The target is an RNA-binding S4 domain-containing protein from Lactobacillales.

Target sequence: MFNNENEGWILKQQVILETEFMTLGQMLKETTVIGSGGQAKWYLAENTVLVDGEPENRRGRKLYPGMMIEVPDVGTFFMVKKGKVNNEAE

Starting nanobody, numbered sequentially: QVQLVESGGGVVQTGDSLMLSCTVSGHTLSDLAAGWFRQTPRKQREFVAAIGLTGVLVIYGNSVKGRFTVSRDNAKNMVYLRMNSLKPEDTAVYFCAVREPSPGLKTEPSVYDYWGQGTQVTVSS

Modelled complex:
């Protein structure tokens, strides 16, 4: 037996959401997983995307800060709330 | 064919604000991901900010979080960087860059396809 630790490259990114929410289709376009919004329906039909661990195939699914979106063969996006805007405050 | 032109640089004092603009011509900006980088002499190009195709998702370099805001106006083919609370350490040539879509917001200069010539920002003590 041997161990071959060949993990595929997996993107893990915390991204700041500038709006109250965005749809799953918008997120896929925004992060360039797809090239245009018209591709979202086909992409979701062919790829199981997980929202907080649950399969989601509707491009209109609303995504809010705090959610985790797993895109197969690409990686995971962690949505975070816009905390600081223009001021240096800690 | 694709050109990026930065503007808005200059000499300012510590604590000031400045807005940089990047005009993209020869390509439709809404089809491109965008970012800002900066460079001082003898140092590698530093990641400043990246923004998704529609301007809703953003990420920042650690040194500028909370002070800088990246945005885009796809209808005008423009990318912006608002810089607040400027420090002498922000002195650099600032570059706008865009790239063909690939998954994720990218922080590595090597994945950006088109670059501006840069605009100098100098922050005096």
């Amino acid at each position: 037996m041997f161990n071959n630790e060949n993990e595929g490259w997996i993107l893990k990114q915390q991204v700041i959401l500038e709006t109250e929410f965005m749809t799953l289709g918008q997120m896929l376009k925004e992060t360039t997983v797809i090239g245009s919004g018209g591709q979202a329906k086909w992409y979701l039909a062919e790829n199981t995307v997980l929202v907080d661990g649950e399969p989601e195939n509707r491009r209109g699914r609303k995504l809010y800060p705090g959610m985790m979106i797993e895109v197969p063969d690409v990686g995971t996006f962690f949505m975070v709330k816009k905390g600081k805007v223009n001021n240096e405050a800690e | 064919q694709v050109q990026l032109v930065e503007s808005g640089g200059g000499v300012v004092q510590t604590g000031d604000s400045l807005m940089l603009s990047c005009t993209v011509s020869g390509h439709t900006l809404s089809d491109l991901a965008a970012g800002w980088f900066r460079q001082t002499p003898r140092k590698q190009r530093e990641f400043v900010a990246a923004i998704g195709l529609t301007g809703v998702l953003v990420i920042y370099g650690n040194s500028v979080k909370g002070r800088f805001t990246v945005s885009r106006d796809n209808a005008k083919n423009m990318v912006y960087l608002r810089m607040n609370s400027l420090k002498p350490e922000d002195t650099a040539v600032y570059f706008c860059a865009v790239r063909e879509p690939s998954p994720g917001l990218k922080t590595e200069p090597s994945v950006y396809d088109y670059w501006g010539q840069g605009t100098q920002v100098t922050v005096s003590s």

All structures and binding effects here are computed predictions that experiments would have to confirm.

## Step 1: L57I

Problem: What does L57I do in the binder's CDR2 loop?

Solution: It is predicted to weaken binding. L57 nestles against target V15, L17, M22, E30 and M79. Isoleucine branches closer to the backbone and may fit less well, though the variant has no reliable pose to show this.

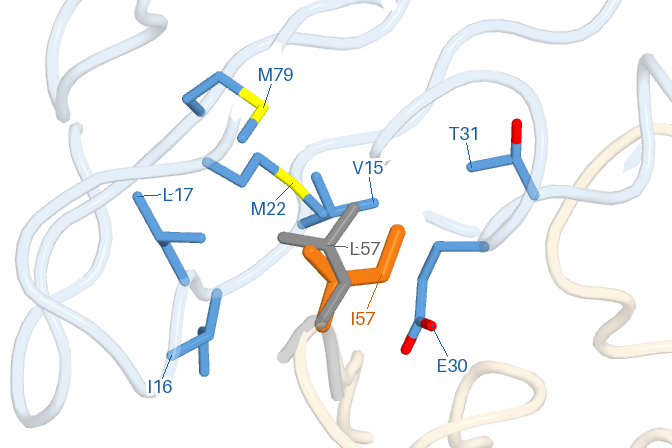
L57I near target V15, L17, M22 and E30, with the old side chain gray, the new one orange and target residues blue. The close-ups each come from a single predicted structure, whose polar contacts are dashed; the text counts only contacts that most of the models share.

## Step 2: L57S and P103G

Problem: What if L57S is combined with P103G in CDR3?

Solution: The pair is predicted to weaken binding greatly, leaving the pose uncertain. Serine lacks leucine's hydrophobic bulk, and glycine lacks the ring that meets target V33 and V74. Either loss could be responsible.

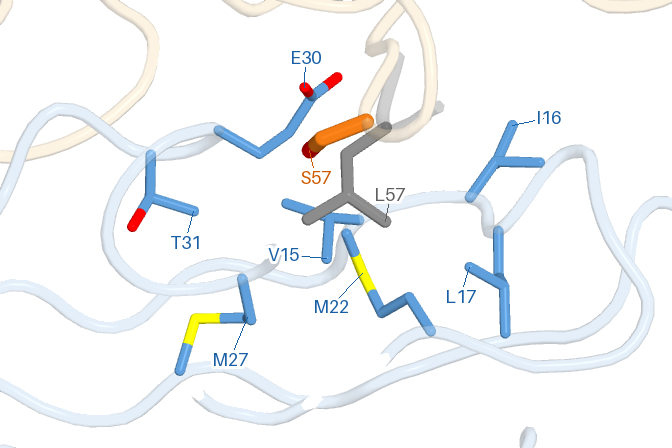
L57S, overlaid on the earlier pose, near target V15, L17 and M22.

## Step 3: I59N and S102A

Problem: How do I59N in CDR2 and S102A in CDR3 fare together?

Solution: They are predicted to be deleterious. I59 rests on target V15, a nonpolar partner that probably suits asparagine poorly. S102 hydrogen-bonds to target T32 through a backbone link, but without a dependable pose its fate is unknown.

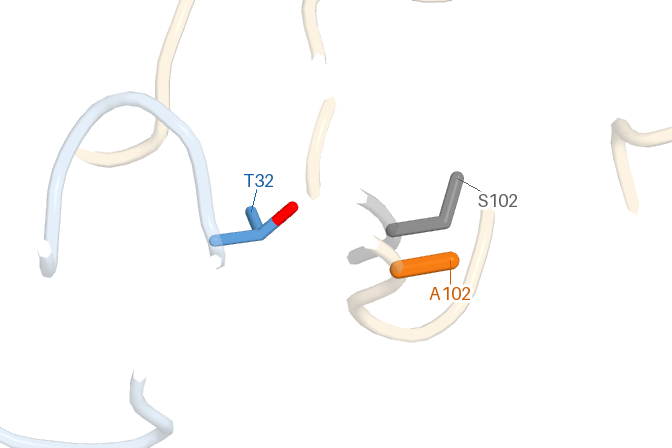
S102A beside target T32.

## Step 4: L105F

Problem: What follows from L105F in CDR3?

Solution: This replacement is predicted to strengthen binding. Like leucine, phenylalanine keeps a backbone hydrogen bond to target Q13 and touches T31. It also reaches target V15 and F77, so the ring probably helps by covering more hydrophobic surface. The parent sequence now carries F105.

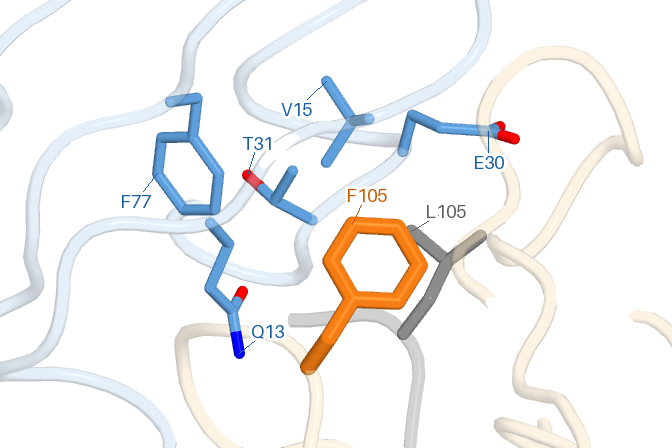
L105F among target Q13, V15, T31 and F77.

## Step 5: S102T and F105L

Problem: What happens when S102T accompanies the reversal F105L?

Solution: The combination is predicted to weaken binding. T102 preserves the backbone bond to target T32, while L105 gives up target V15 and F77. That lost packing is the likelier cause.

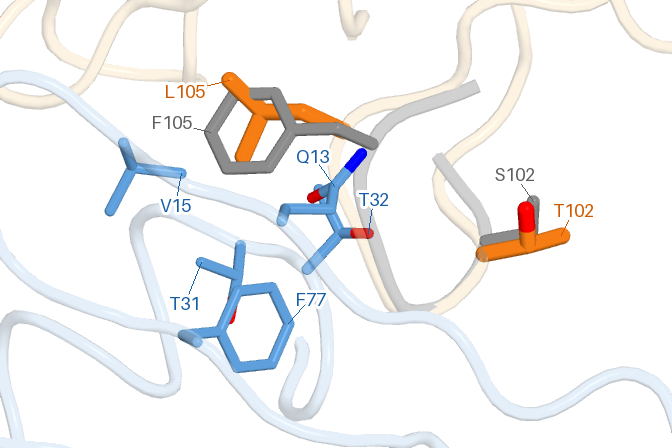
F105L and S102T with target V15, T31, T32 and F77.

## Step 6: L57I

Problem: How does L57I behave with F105 present?

Solution: It is predicted to be strongly deleterious. I57 retains target V15, M22 and E30 but loses L17 and M79. Since leucine and isoleucine are similarly sized and hydrophobic, shape appears to decide the fit.

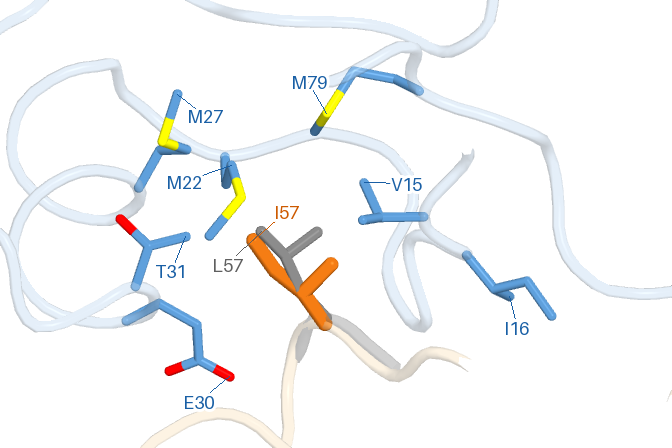
L57I near target V15, M22, E30 and M79.

## Step 7: G104A

Problem: What is the effect of G104A in CDR3?

Solution: Alanine is predicted to weaken binding sharply, and no trustworthy pose emerges. G104 forms a backbone-to-backbone hydrogen bond with T31 in a target helix. So close an approach may leave no room for a methyl group, or may need glycine's flexibility.

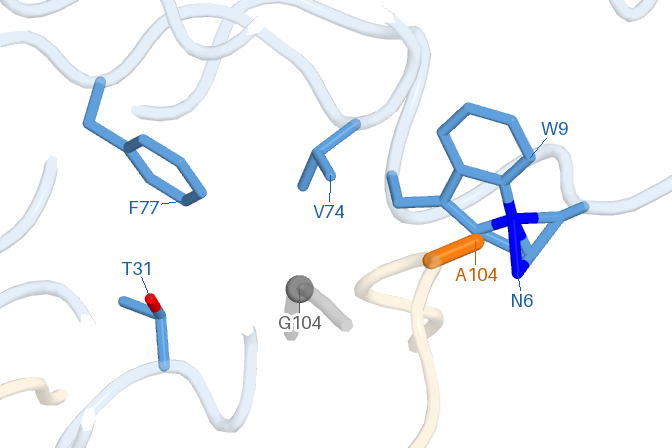
G104A, placed on the earlier pose, near target W9, T31, V74 and F77.

## Step 8: L53R and L57I

Problem: What do L53R and L57I do together in CDR2?

Solution: They are predicted to be highly deleterious. In the parent sequence, L53 touches target T32 and shares a backbone bond with E30. The new pose is unresolved, and because L57I alone is already costly, this says little about arginine.

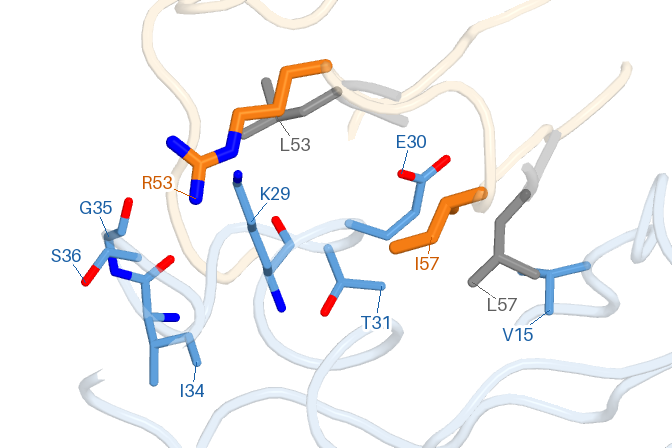
L57I and L53R, superimposed on the earlier pose, near target V15, K29 and E30.

## Step 9: S102T

Problem: What does S102T do alone?

Solution: It is predicted to be neutral. The backbone bond to target T32 persists, and binder P103 gains a contact with T32 without clear benefit. This points to F105L as the cost in step 5. The parent sequence keeps S102.

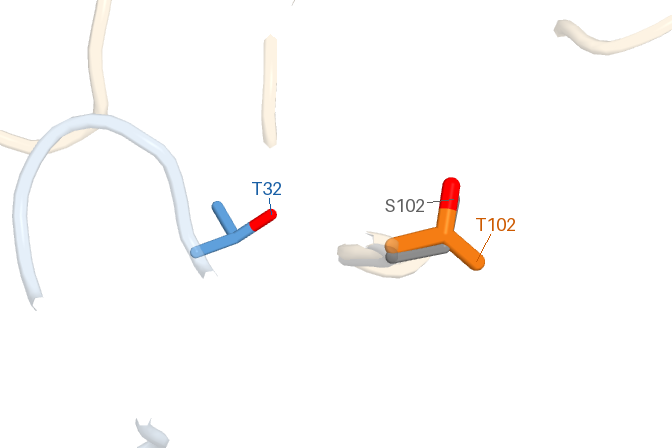
S102T next to target T32.

## Step 10: I59L and F105L

Problem: How does I59L fare alongside F105L?

Solution: The pair is predicted to weaken binding substantially. Both I59 and F105 touch target V15, so changing them together may loosen that patch. With the pose in doubt, the blame cannot be divided.

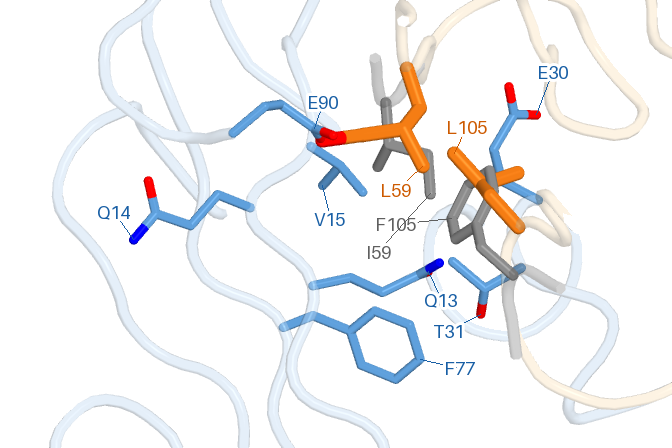
F105L and I59L around target Q13, V15 and F77.

## Step 11: I59L and S102T

Problem: And if I59L is paired with S102T?

Solution: This pairing is predicted to be beneficial. L59 keeps target V15 and extends to Q13 on the same strand, while T102 keeps the bond to T32. Given step 9, leucine's reach is a plausible explanation, though I59L is never tested alone. Both replacements join F105 in the parent sequence.

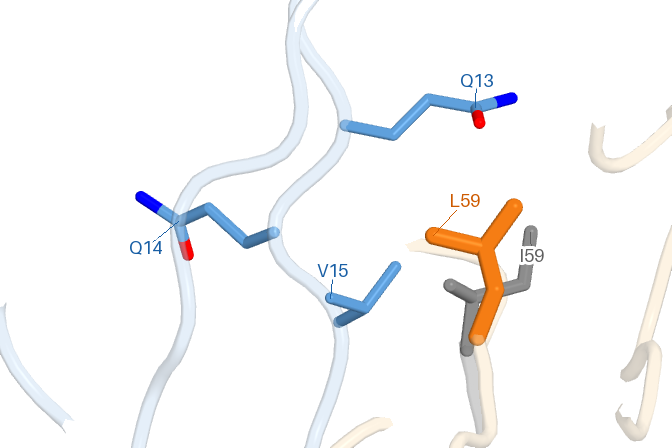
I59L beside target Q13, Q14 and V15.

## Step 12: L57I and F105L

Problem: How does the updated parent sequence respond to L57I with F105L?

Solution: Binding is predicted to weaken greatly. No credible pose results, but each replacement has previously shed hydrophobic contacts, with target L17 and M79 for L57I and with V15 and F77 for F105L. Those losses may compound.

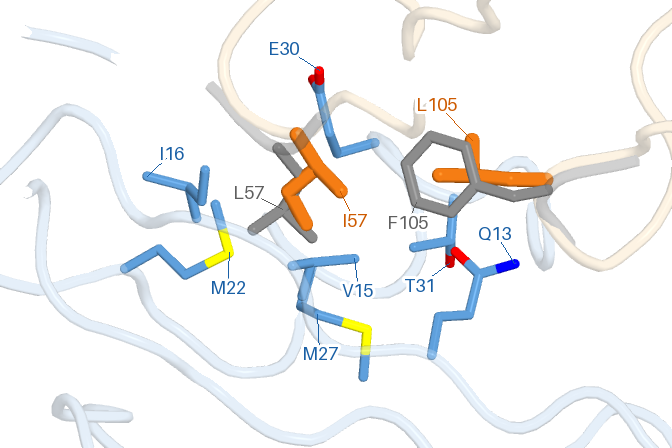
L57I and F105L near target Q13, V15, M22 and T31.

## Step 13: P103V and G104L

Problem: What comes of the neighboring CDR3 replacements P103V and G104L?

Solution: They are predicted to be severely deleterious, with no settled pose. Valine removes the proline ring lying against target V33 and V74, and leucine adds bulk where glycine approaches T31. Step 7 suggests that losing glycine could be enough.

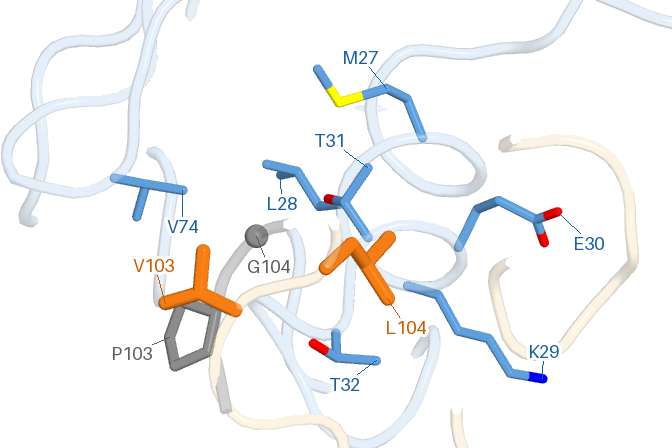
G104L and P103V, mapped onto the earlier pose, near target T31, T32 and V74.

## Step 14: L53Q

Problem: What does L53Q change in CDR2?

Solution: It is predicted to weaken binding. Glutamine retains both the backbone bond with target E30 and the contact with T32, so the contacts do not explain the decline.

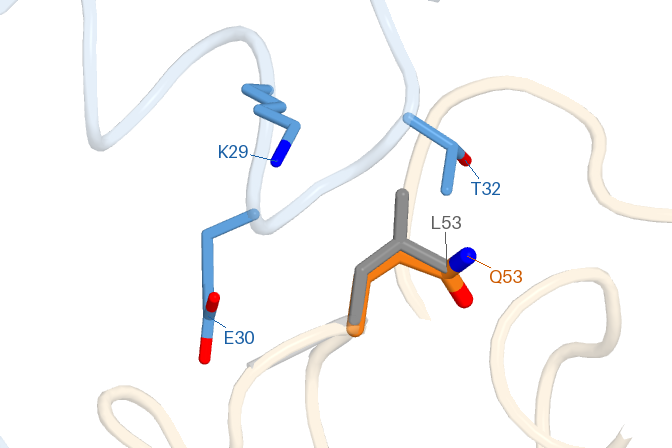
L53Q near target K29, E30 and T32.

## Step 15: T54Q and G104D

Problem: How do T54Q in CDR2 and G104D in CDR3 fare?

Solution: Together they are predicted to weaken binding markedly, and the pose is unclear. Glutamine's extra length may disrupt T54's hydrogen bonding to target E30. Aspartate brings bulk and charge to a position that already rejects alanine.

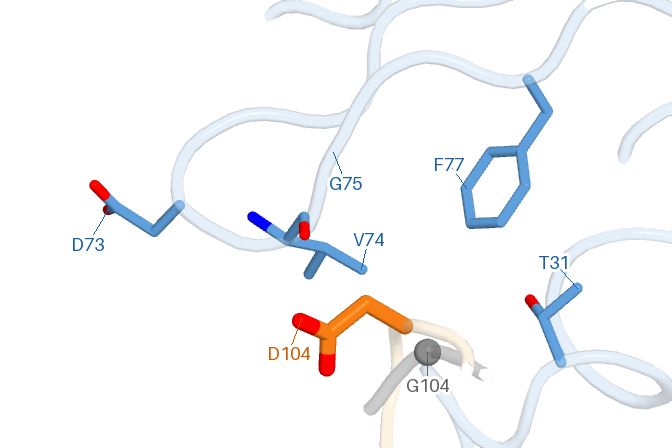
G104D, set on the earlier pose, near target T31, D73 and V74.

## Step 16: L53R and F105L

Problem: What happens when L53R is combined with F105L?

Solution: The combination is predicted to strengthen binding, and the pose shifts. R53 has no lasting target contact, while L105 keeps only its backbone bond to target Q13.

CDR2 slides along the target strand. Binder V56 now pairs its backbone with I16 instead of E18, and V58 with Q14 instead of I16. T54 and G55 lose their backbone bonds to target E30. Binder L57 moves onto target Q13, T31 and F77, partly where F105 sat, so removing the ring may make room for it. Neither replacement can take sole credit, and both enter the parent sequence.

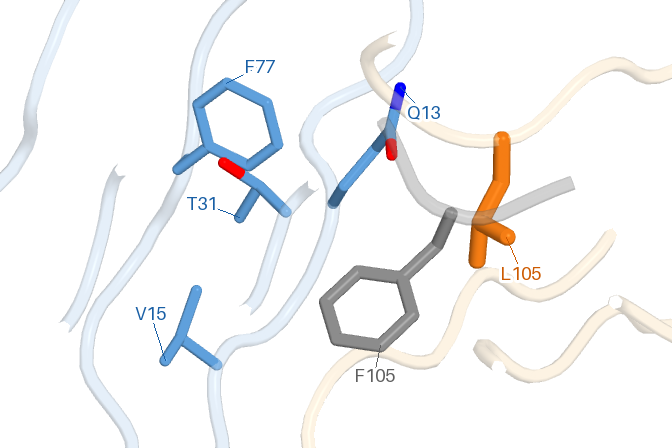
F105L with target Q13, V15, T31 and F77.

## Step 17: L57S and V58T

Problem: What do L57S and V58T do in the shifted CDR2?

Solution: They are predicted to be strongly deleterious. L57 lies against target Q13, T31 and F77, and V58 against Q14 and I16. More polar side chains probably serve these patches poorly, although no firm pose confirms it.

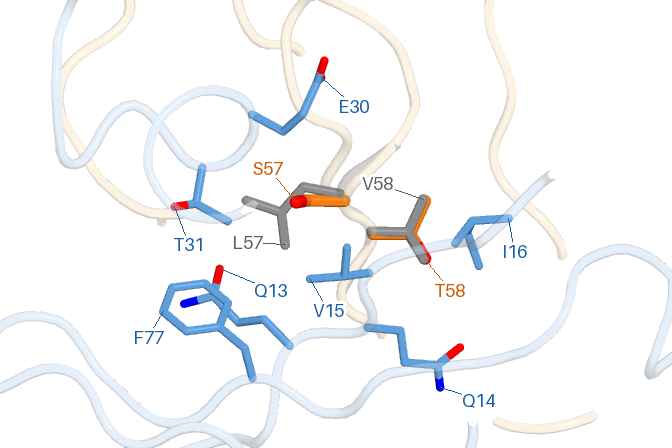
L57S and V58T, laid over the earlier pose, near target Q14, I16, T31 and F77.

## What the predictions favor

The best design comes from step 16. It carries L53R, I59L and S102T, has a confidently modelled interface, and is predicted to bind far more strongly than the start.

Final sequence: QVQLVESGGGVVQTGDSLMLSCTVSGHTLSDLAAGWFRQTPRKQREFVAAIGRTGVLVLYGNSVKGRFTVSRDNAKNMVYLRMNSLKPEDTAVYFCAVREPTPGLKTEPSVYDYWGQGTQVTVSS

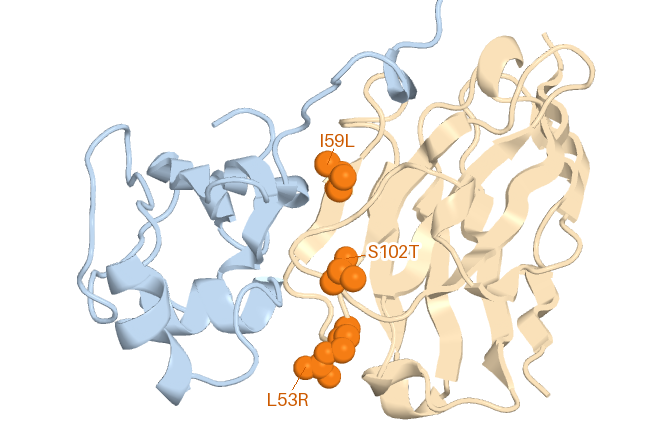
The final complex, with the target pale blue, the binder pale orange and side chains differing from the start as orange spheres.

The predictions favor a CDR2 that pairs its backbone with the target strand, using V56 and V58 against target I16 and Q14. Nonpolar side chains complete the fit, with leucine at 57 on target T31 and F77, and leucine at 59 on L11 and Q13. Binder T54 hydrogen-bonds to target E30, and framework Q44 to target N3.

In CDR3, they favor proline at 103 against target T32, V33 and V74, and glycine at 104 beside T31. Serine and threonine both serve at 102. Position 105 depends on context: phenylalanine suits the original pose, while leucine accompanies R53 in the shifted one.

The changes to avoid are any side chain at 104, isoleucine at 57 and glutamine at 53, all tested from the original pose. Polar replacements at 57 to 59 also look unfavorable, though they appear only in combinations.